# Design review: a minibinder against VHS1022

The target is the VHS1022 protein, or possibly one domain of it. The site is mostly helical, with a short loop, and mixes small and aliphatic side chains with polar and charged ones.

Target sequence: MFNVQIINARNLAKKGANLVSTAQINNANRETLESVVKLADRAQELYAIVKESEGGEIPANIKSFIRNADNLRKDYSARAIDPAYSRPERATFETLGNDLSVIVRLAAEIK

Starting binder, 65 residues: SSSSSAWAKVLERAFFVPINFVLDEGESEEAVEAVYRFYRRVFLSRVGSEEEWRRAVRRVRERLR

Here is the predicted structure of the unmutated complex.
């Protein structure tokens, strides 16, 4: 039971770290990078809680994390089709939005 | 400038996230080196200061303890 929670939290933290690298590779602006970094940092904090309890504790802020991640996903998905952004900018938002939908799904597995 | 300083703060935090993860998980020395090399390159491209990079690395190492 709690071994699965450790695996899920680890996968979430790993995906969060990869999201930061993806934002950098795609030349995300500073505000976008800051938002992604904050989310990824929170994912690592959730993982630390789950590891320290050996999978026995569900982090208190998991629902807030999911909401925040999904709000970012919606925002970036909207920008990905917004003609006010350049084609490279839209591609960046699409990539980050896709990564965030994976993050939302991973976080939902932490029960 | 204030813009360069703001970038330095965000990029230090951006560097901490993946380096902390790969070290905590015990990934290969090659993986750790790749993270250092990539984030140094990105940091210098935005901030342009090797001294500020070295300070950022020192602060990150202290936090990793």
């Amino acid at each position: 039971m709690f071994n699965v929670q450790i695996i899920n939290a680890r996968n979430l933290a790993k995906k969060g770290a990869n999201l930061v690298s993806t934002a950098q590779i795609n030349n995300a602006n500073r505000e976008t990078l800051e938002s992604v970094v904050k989310l990824a940092d929170r994912a690592q904090e959730l993982y630390a809680i789950v590891k320290e309890s050996e999978g026995g504790e569900i982090p208190a802020n998991i629902k807030s994390f999911i909401r925040n991640a999904d709000n970012l996903r919606k925002d970036y998905s909207a920008r990905a089709i917004d003609p006010a952004y350049s084609r490279p900018e839209r591609a960046t938002f699409e990539t980050l939005g896709n990564d965030l939908s994976v993050i939302v799904r991973l976080a939902a597995e932490i029960k | 400038s204030s813009s360069s300083s703001a970038w330095a703060k965000v990029l230090e935090r951006a560097f901490f996230v993946p380096i902390n993860f790969v070290l905590d998980e015990g990934e290969s020395e090659e993986a750790v080196e790749a993270v250092y090399r990539f984030y140094r390159r990105v940091f210098l491209s935005r901030v342009g200061s090797e001294e500020e990079w070295r300070r950022a690395v020192r602060r990150v190492r202290e936090r990793l303890r």

The binder's first helix runs across the site, from W7 near the target's N29 and R30 to D24 and E25 near the target's K51 and Y47. Its second helix meets the target's S21, Q24 and I25, and its third contributes R63, paired with the target's D41. Every structure and outcome here is a computer prediction, and none has been measured. Each step applies replacements to the incumbent, the best design so far; replaced positions are always the binder's.

## 1. Positions 13 and 46

With R to H at position 13 and R to Q at position 46, the predicted interaction suffers greatly. Both arginines only graze the target, R13 at its E34, V37 and K38, and R46 at its loop residues N27 and A28. The variant has no reliable placement, and such faint original contacts do not explain the loss.

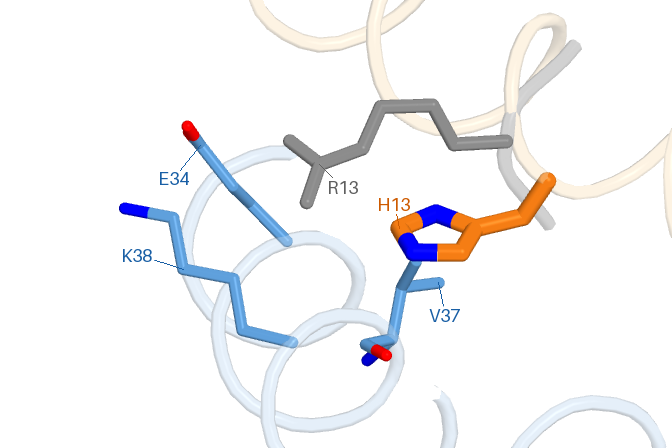
R to H at position 13, overlaid on the earlier pose near the target's E34, V37 and K38, with the old side chain gray, the new orange and target residues blue. Here and below, any dashes link polar atoms that lie close in one sampled model; some don't hold up in repeat predictions, and the text doesn't count them.

## 2. Positions 21 and 25

F to Y at position 21 with E to A at position 25 presumably makes the binder inferior to the incumbent. The tyrosine keeps the target's A13 and K14 but loses R10. Alanine is too short to reproduce the glutamate's packing on the target's R10 and Y47 or its hydrogen bond to Y47. A new salt bridge from binder R13 to target D41 apparently cannot compensate.

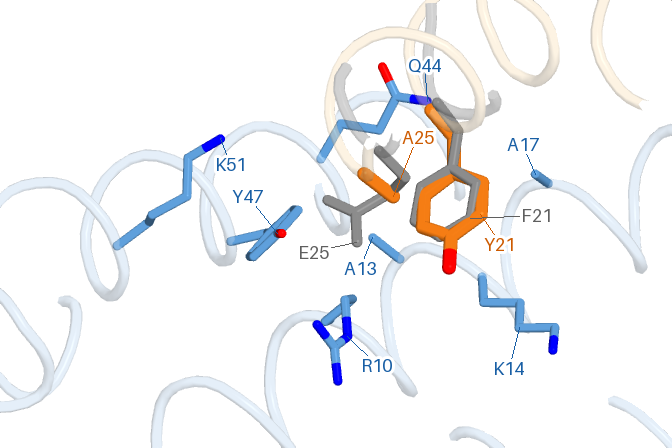
F to Y at position 21 and E to A at position 25, with the target's R10, A13, K14 and Y47.

## 3. Positions 38 and 46

F to Y at position 38 with R to K at position 46 is likely to be highly detrimental to binding. The ring keeps the target's I25 but stops packing on Q24, perhaps because the added hydroxyl fits poorly. Meanwhile the lysine hydrogen-bonds to target N27, binder Y39 hydrogen-bonds to target Q24, and binder R13 pairs with target D41. Extra polar contacts need not mean a better design.

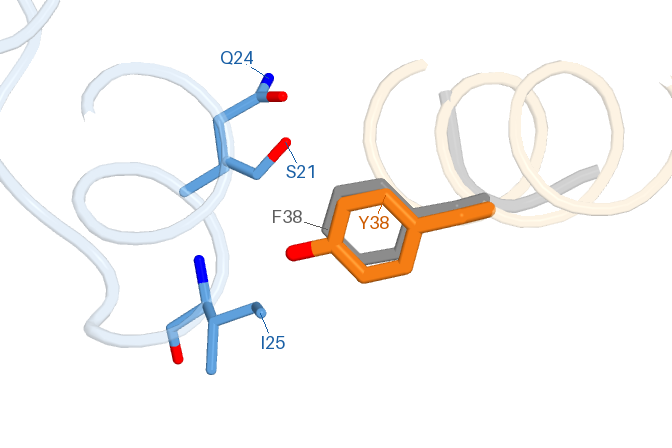
F to Y at position 38, with the target's S21, Q24 and I25.

## 4. Positions 13 and 16

Predicted binding under R to E at position 13 and F to I at position 16 is severely impaired. The glutamate only brushes the target's V37, isoleucine gives up a faint contact with its D41, and binder N20 loses its hydrogen bond to target Q44. A negative charge near the target's E34 and D41 may be unwelcome, though neither replacement is tested alone.

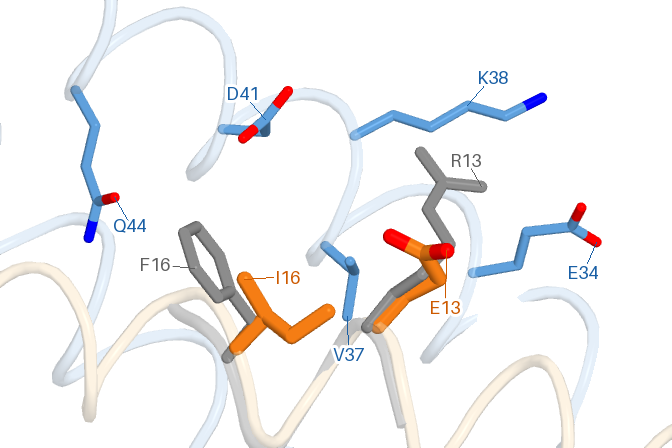
R to E at position 13 and F to I at position 16, with the target's E34, V37, K38 and D41.

## 5. Positions 21 and 38

F to Y at position 21 with F to H at position 38 likely disfavors complex formation strongly. The tyrosine again loses the target's R10, this time adding A17. The smaller, more polar histidine leaves the target's I25 and scarcely reaches Q24. Both rings become more polar where they lie against target side chains, a plausible cost.

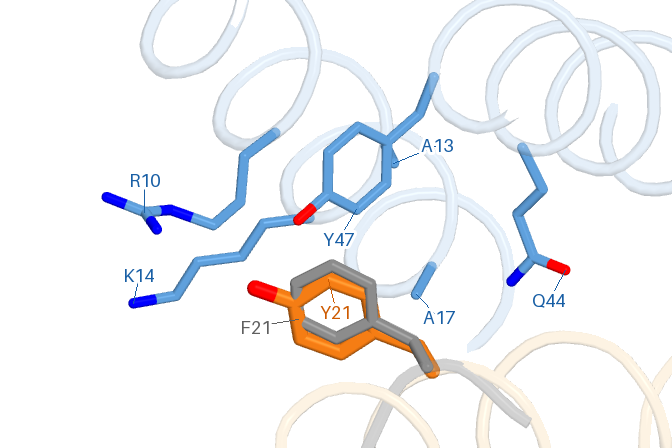
F to Y at position 21, with the target's R10, A13, K14 and A17.

## 6. Positions 14 and 17

For A to Q at position 14 and V to I at position 17, the model expects binding to fall sharply. In the incumbent, A14 rests on the target's L33, while V17 packs on its A17, V20 and A40 and makes a backbone hydrogen bond to Q44. The variant cannot be placed with confidence. A long polar side chain against leucine could be responsible, as could isoleucine's shape.

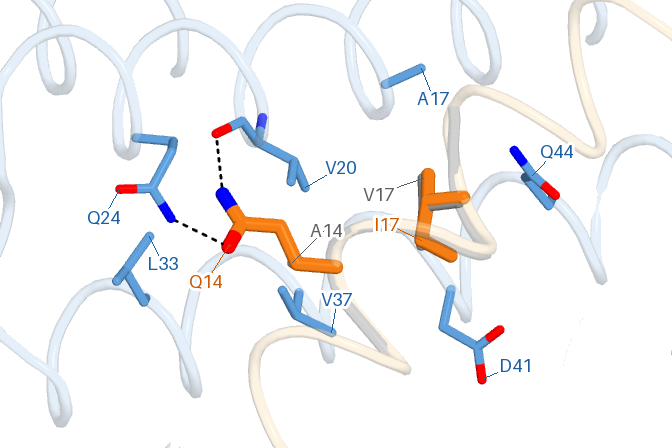
A to Q at position 14 and V to I at position 17, with the target's A17, V20, L33 and Q44.

## 7. Positions 18 and 39

With P to H at position 18 and Y to M at position 39, the predicted interaction benefits. Proline hardly meets the target's A17 and Q44, whereas histidine packs on V20 and S21 and hydrogen-bonds to Q24. Methionine surrenders the tyrosine's hydrogen bonds to target S21 and only skims Q24, so histidine seems to take over this patch, although the credit belongs to the pair.

Elsewhere, binder R13 settles against the like-charged target K38, and binder A14, F21 and F38 lose their packing on the target's L33, R10 and I25, respectively. Both replacements are carried forward.

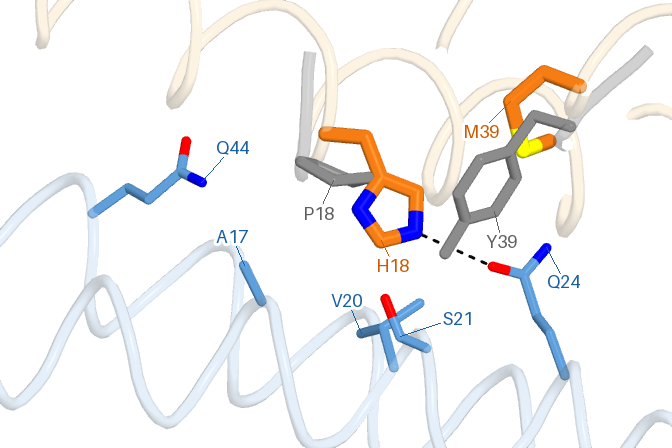
P to H at position 18 and Y to M at position 39, with the target's V20, S21 and Q24.

## 8. Positions 16 and 25

F to Q at position 16 with E to T at position 25 presumably leaves the binder on par with the incumbent, which stays. Position 16 remains peripheral. Threonine drops the glutamate's contacts with the target's R10 and Y47, and binder R63 loses target D41. However, binder D24 now packs on and hydrogen-bonds to Y47, and binder F21 reaches target A17, which may offset those losses.

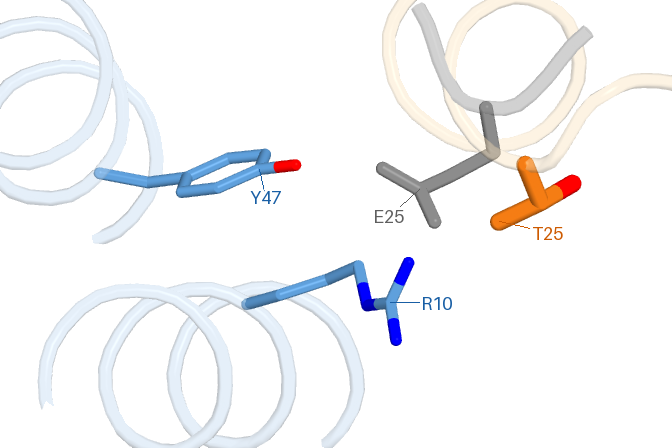
E to T at position 25, with the target's R10 and Y47.

## 9. Positions 11 and 38

L to S at position 11 with F to W at position 38 is likely neutral for binding, and neither is kept. Serine forfeits only glancing contacts with the target's Q24 and L33. Tryptophan packs on target S21 in place of Q24, suggesting that a large, mostly nonpolar ring can find another seat here. Binder R13 also moves off target K38.

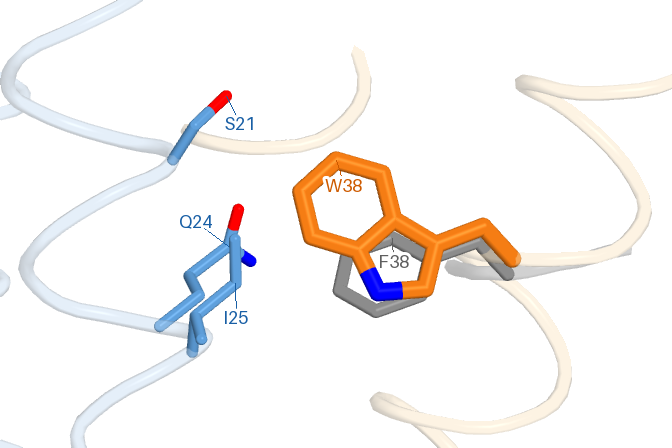
F to W at position 38, with the target's S21, Q24 and I25.

## 10. Positions 7 and 10

Modelled binding under W to R at position 7 and V to I at position 10 is greatly impaired. Isoleucine retains valine's packing on the target's R30, L33 and E34. The visible loss is at position 7, where tryptophan lies against target N29 and R30 but arginine makes only fleeting contact with R30. Trading a broad ring for a like charge is the likelier cause, though it is not isolated.

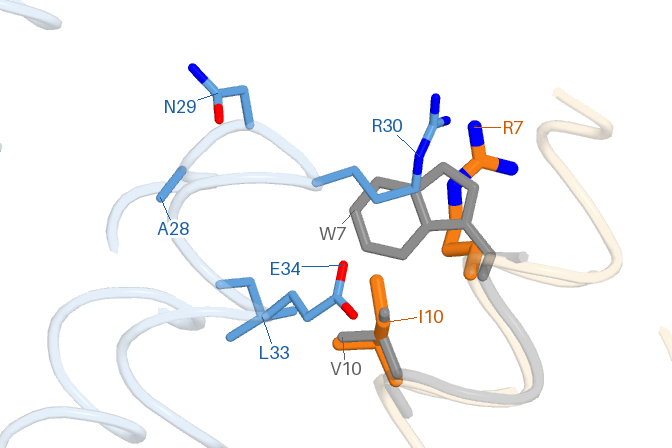
W to R at position 7 and V to I at position 10, with the target's N29, R30, L33 and E34.

## 11. Positions 24 and 42

D to M at position 24 with V to Q at position 42 likely favors complex formation. Methionine gives up aspartate's salt bridge with the target's K51, but packs on Y47 and A48 and hydrogen-bonds to K51 through its own backbone. A flexible nonpolar chain plausibly suits that aromatic and methyl surface. Glutamine packs on target Q24, which valine barely reaches. Binder F38 also regains target I25, and binder R46 hydrogen-bonds to the backbone of target A28. Both replacements join the incumbent.

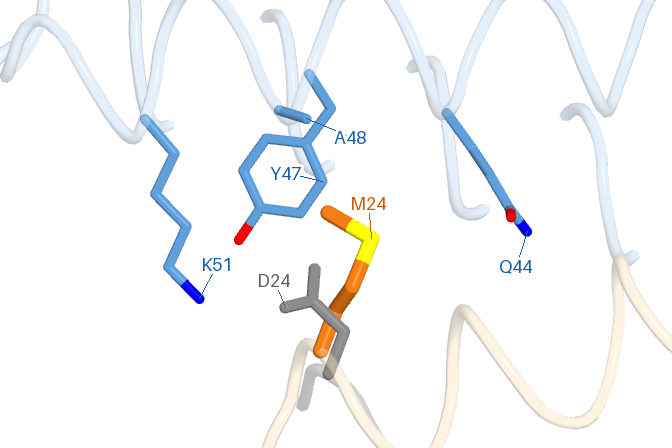
D to M at position 24, with the target's Y47, A48 and K51.

## 12. Positions 6 and 13

For A to G at position 6 and R to Q at position 13, the model expects binding to hold, and the incumbent stands. Glycine loses most of alanine's contact with the target's R30. In the incumbent, R13 forms a salt bridge with target D41 but also presses on the positive K38; glutamine does neither and just grazes E34 and V37. Losing an attraction and a repulsion together may roughly cancel.

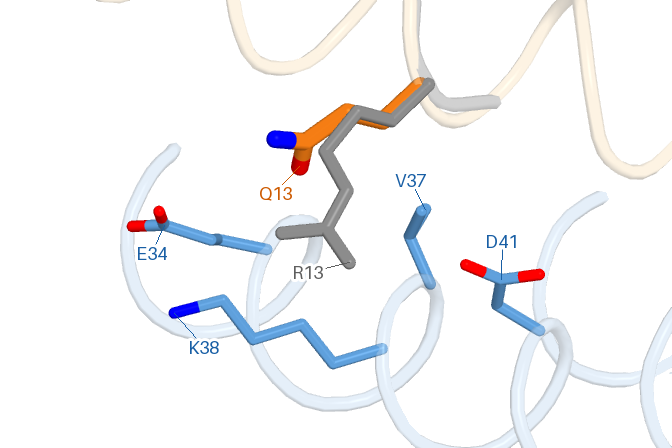
R to Q at position 13, with the target's E34, V37, K38 and D41.

## 13. Positions 11 and 38

With L to F at position 11 and F to L at position 38, the predicted interaction suffers. The new phenylalanine packs on the target's L33, but leucine at position 38 loses both Q24 and I25, and binder R46 loses its hydrogen bond to target A28. Position 38 appears to need the reach of a large ring.

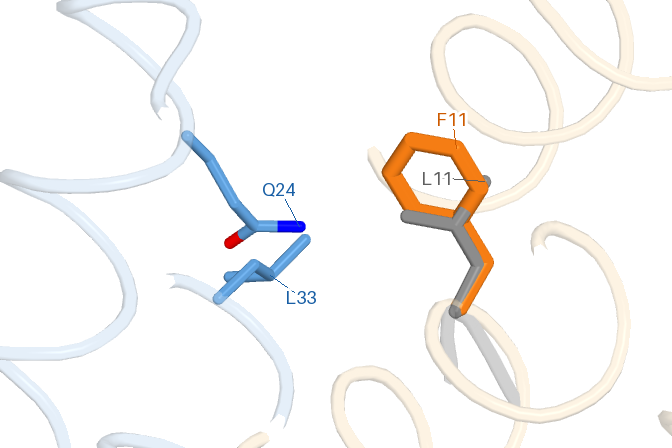
L to F at position 11, with the target's Q24 and L33.

## 14. Positions 17 and 25

V to F at position 17 with E to Q at position 25 presumably leaves the binder level with the incumbent, so neither is adopted. Phenylalanine keeps the target's A17, A40 and D41 and adds packing on V20 and Q44, but the backbone hydrogen bond to Q44 goes. Glutamine largely loses the glutamate's hold on target R10 and Y47, including a salt bridge to R10. Binder N20 and R63 also lose their polar links, so wider packing may simply balance these losses.

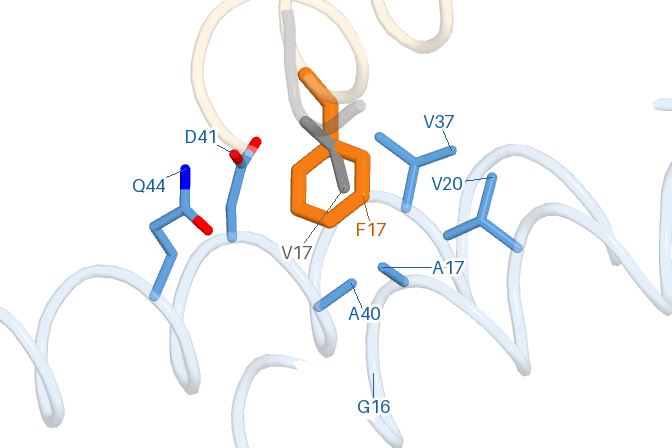
V to F at position 17, with the target's A17, V20, A40, D41 and Q44.

## 15. Positions 25 and 42

E to I at position 25 with Q to A at position 42 is likely neutral for binding, leaving the incumbent in place. Isoleucine still packs on the target's R10 but loses the salt bridge and Y47. Alanine scarcely reaches target Q24, and binder R46 releases target A28. Binder M24 gains packing on target Q44, and binder F21 takes over target A17 from V17. Neither E25 nor Q42 looks indispensable.

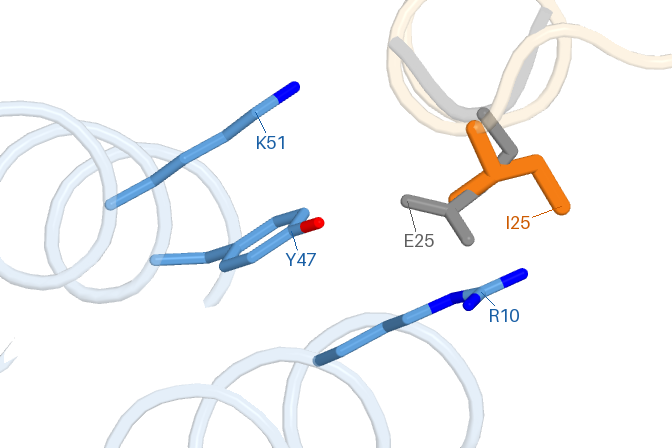
E to I at position 25, with the target's R10 and Y47.

## 16. Positions 17 and 42

Expected binding under V to Y at position 17 and Q to V at position 42 is severely impaired. Tyrosine packs broadly, from the target's G16 and A17 to A40, D41 and Q44, and hydrogen-bonds to the backbone of A13 and A17. Valine retreats from target Q24, binder H18 loses target S21, and binder R63 loses target D41. Since phenylalanine at 17 and alanine at 42 appear in tolerated variants, accommodating the hydroxyl may disturb neighboring contacts.

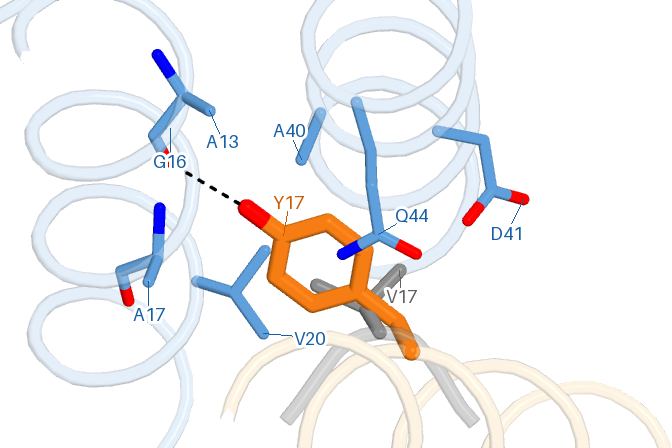
V to Y at position 17, with the target's A13, G16, A17, A40, D41 and Q44.

## 17. Positions 16 and 24

F to Y at position 16 with M to K at position 24 likely leaves complex formation unaffected, and the incumbent remains. Tyrosine loses only a faint contact with the target's D41. Lysine abandons target Y47 and A48 and barely meets K51, while binder E25 gains a salt bridge to K51 that may compensate.

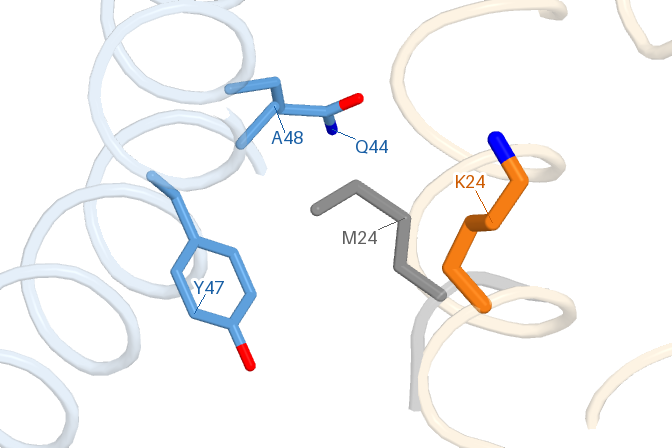
M to K at position 24, with the target's Q44, Y47 and A48.

## The resulting design and what the target wants

The best design comes from step 11 and differs from the start at H18, M24, M39 and Q42. Its modelled interface is confident, and its predicted binding is far better than the starting binder's.

Final sequence: SSSSSAWAKVLERAFFVHINFVLMEGESEEAVEAVYRFMRRQFLSRVGSEEEWRRAVRRVRERLR

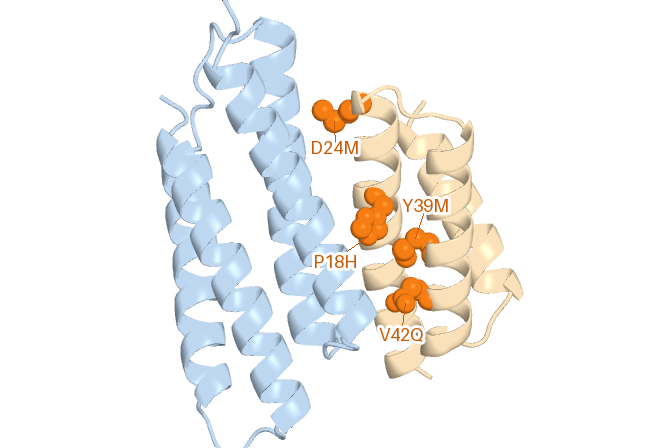
The final complex, with the target pale blue, the binder pale orange and side chains that differ from the start as orange spheres.

The predictions favor a largely nonpolar first-helix face: W7 against the target's N29 and R30, V10 against its R30, L33 and E34, valine or phenylalanine at 17 over its A17 and A40, and F21 on its A13 and K14. They also favor H18, introduced with M39, for packing and hydrogen bonding around target V20, S21 and Q24. On the second helix, position 38 seems to need phenylalanine or tryptophan. M24 on target Y47 and A48 and Q42 on target Q24 help as a pair, though each can be exchanged in some combination. Binder N20 and R63 supply polar links to target Q44 and D41.

Positions 6, 11, 16 and 25 show some latitude, and position 13 accepts glutamine. Because replacements come in pairs, the warnings are provisional. The predictions argue against tyrosine at 17, 21 or 38, histidine or leucine at 38, arginine at 7, glutamate or histidine at 13, glutamine at 14 together with isoleucine at 17, and replacing R46.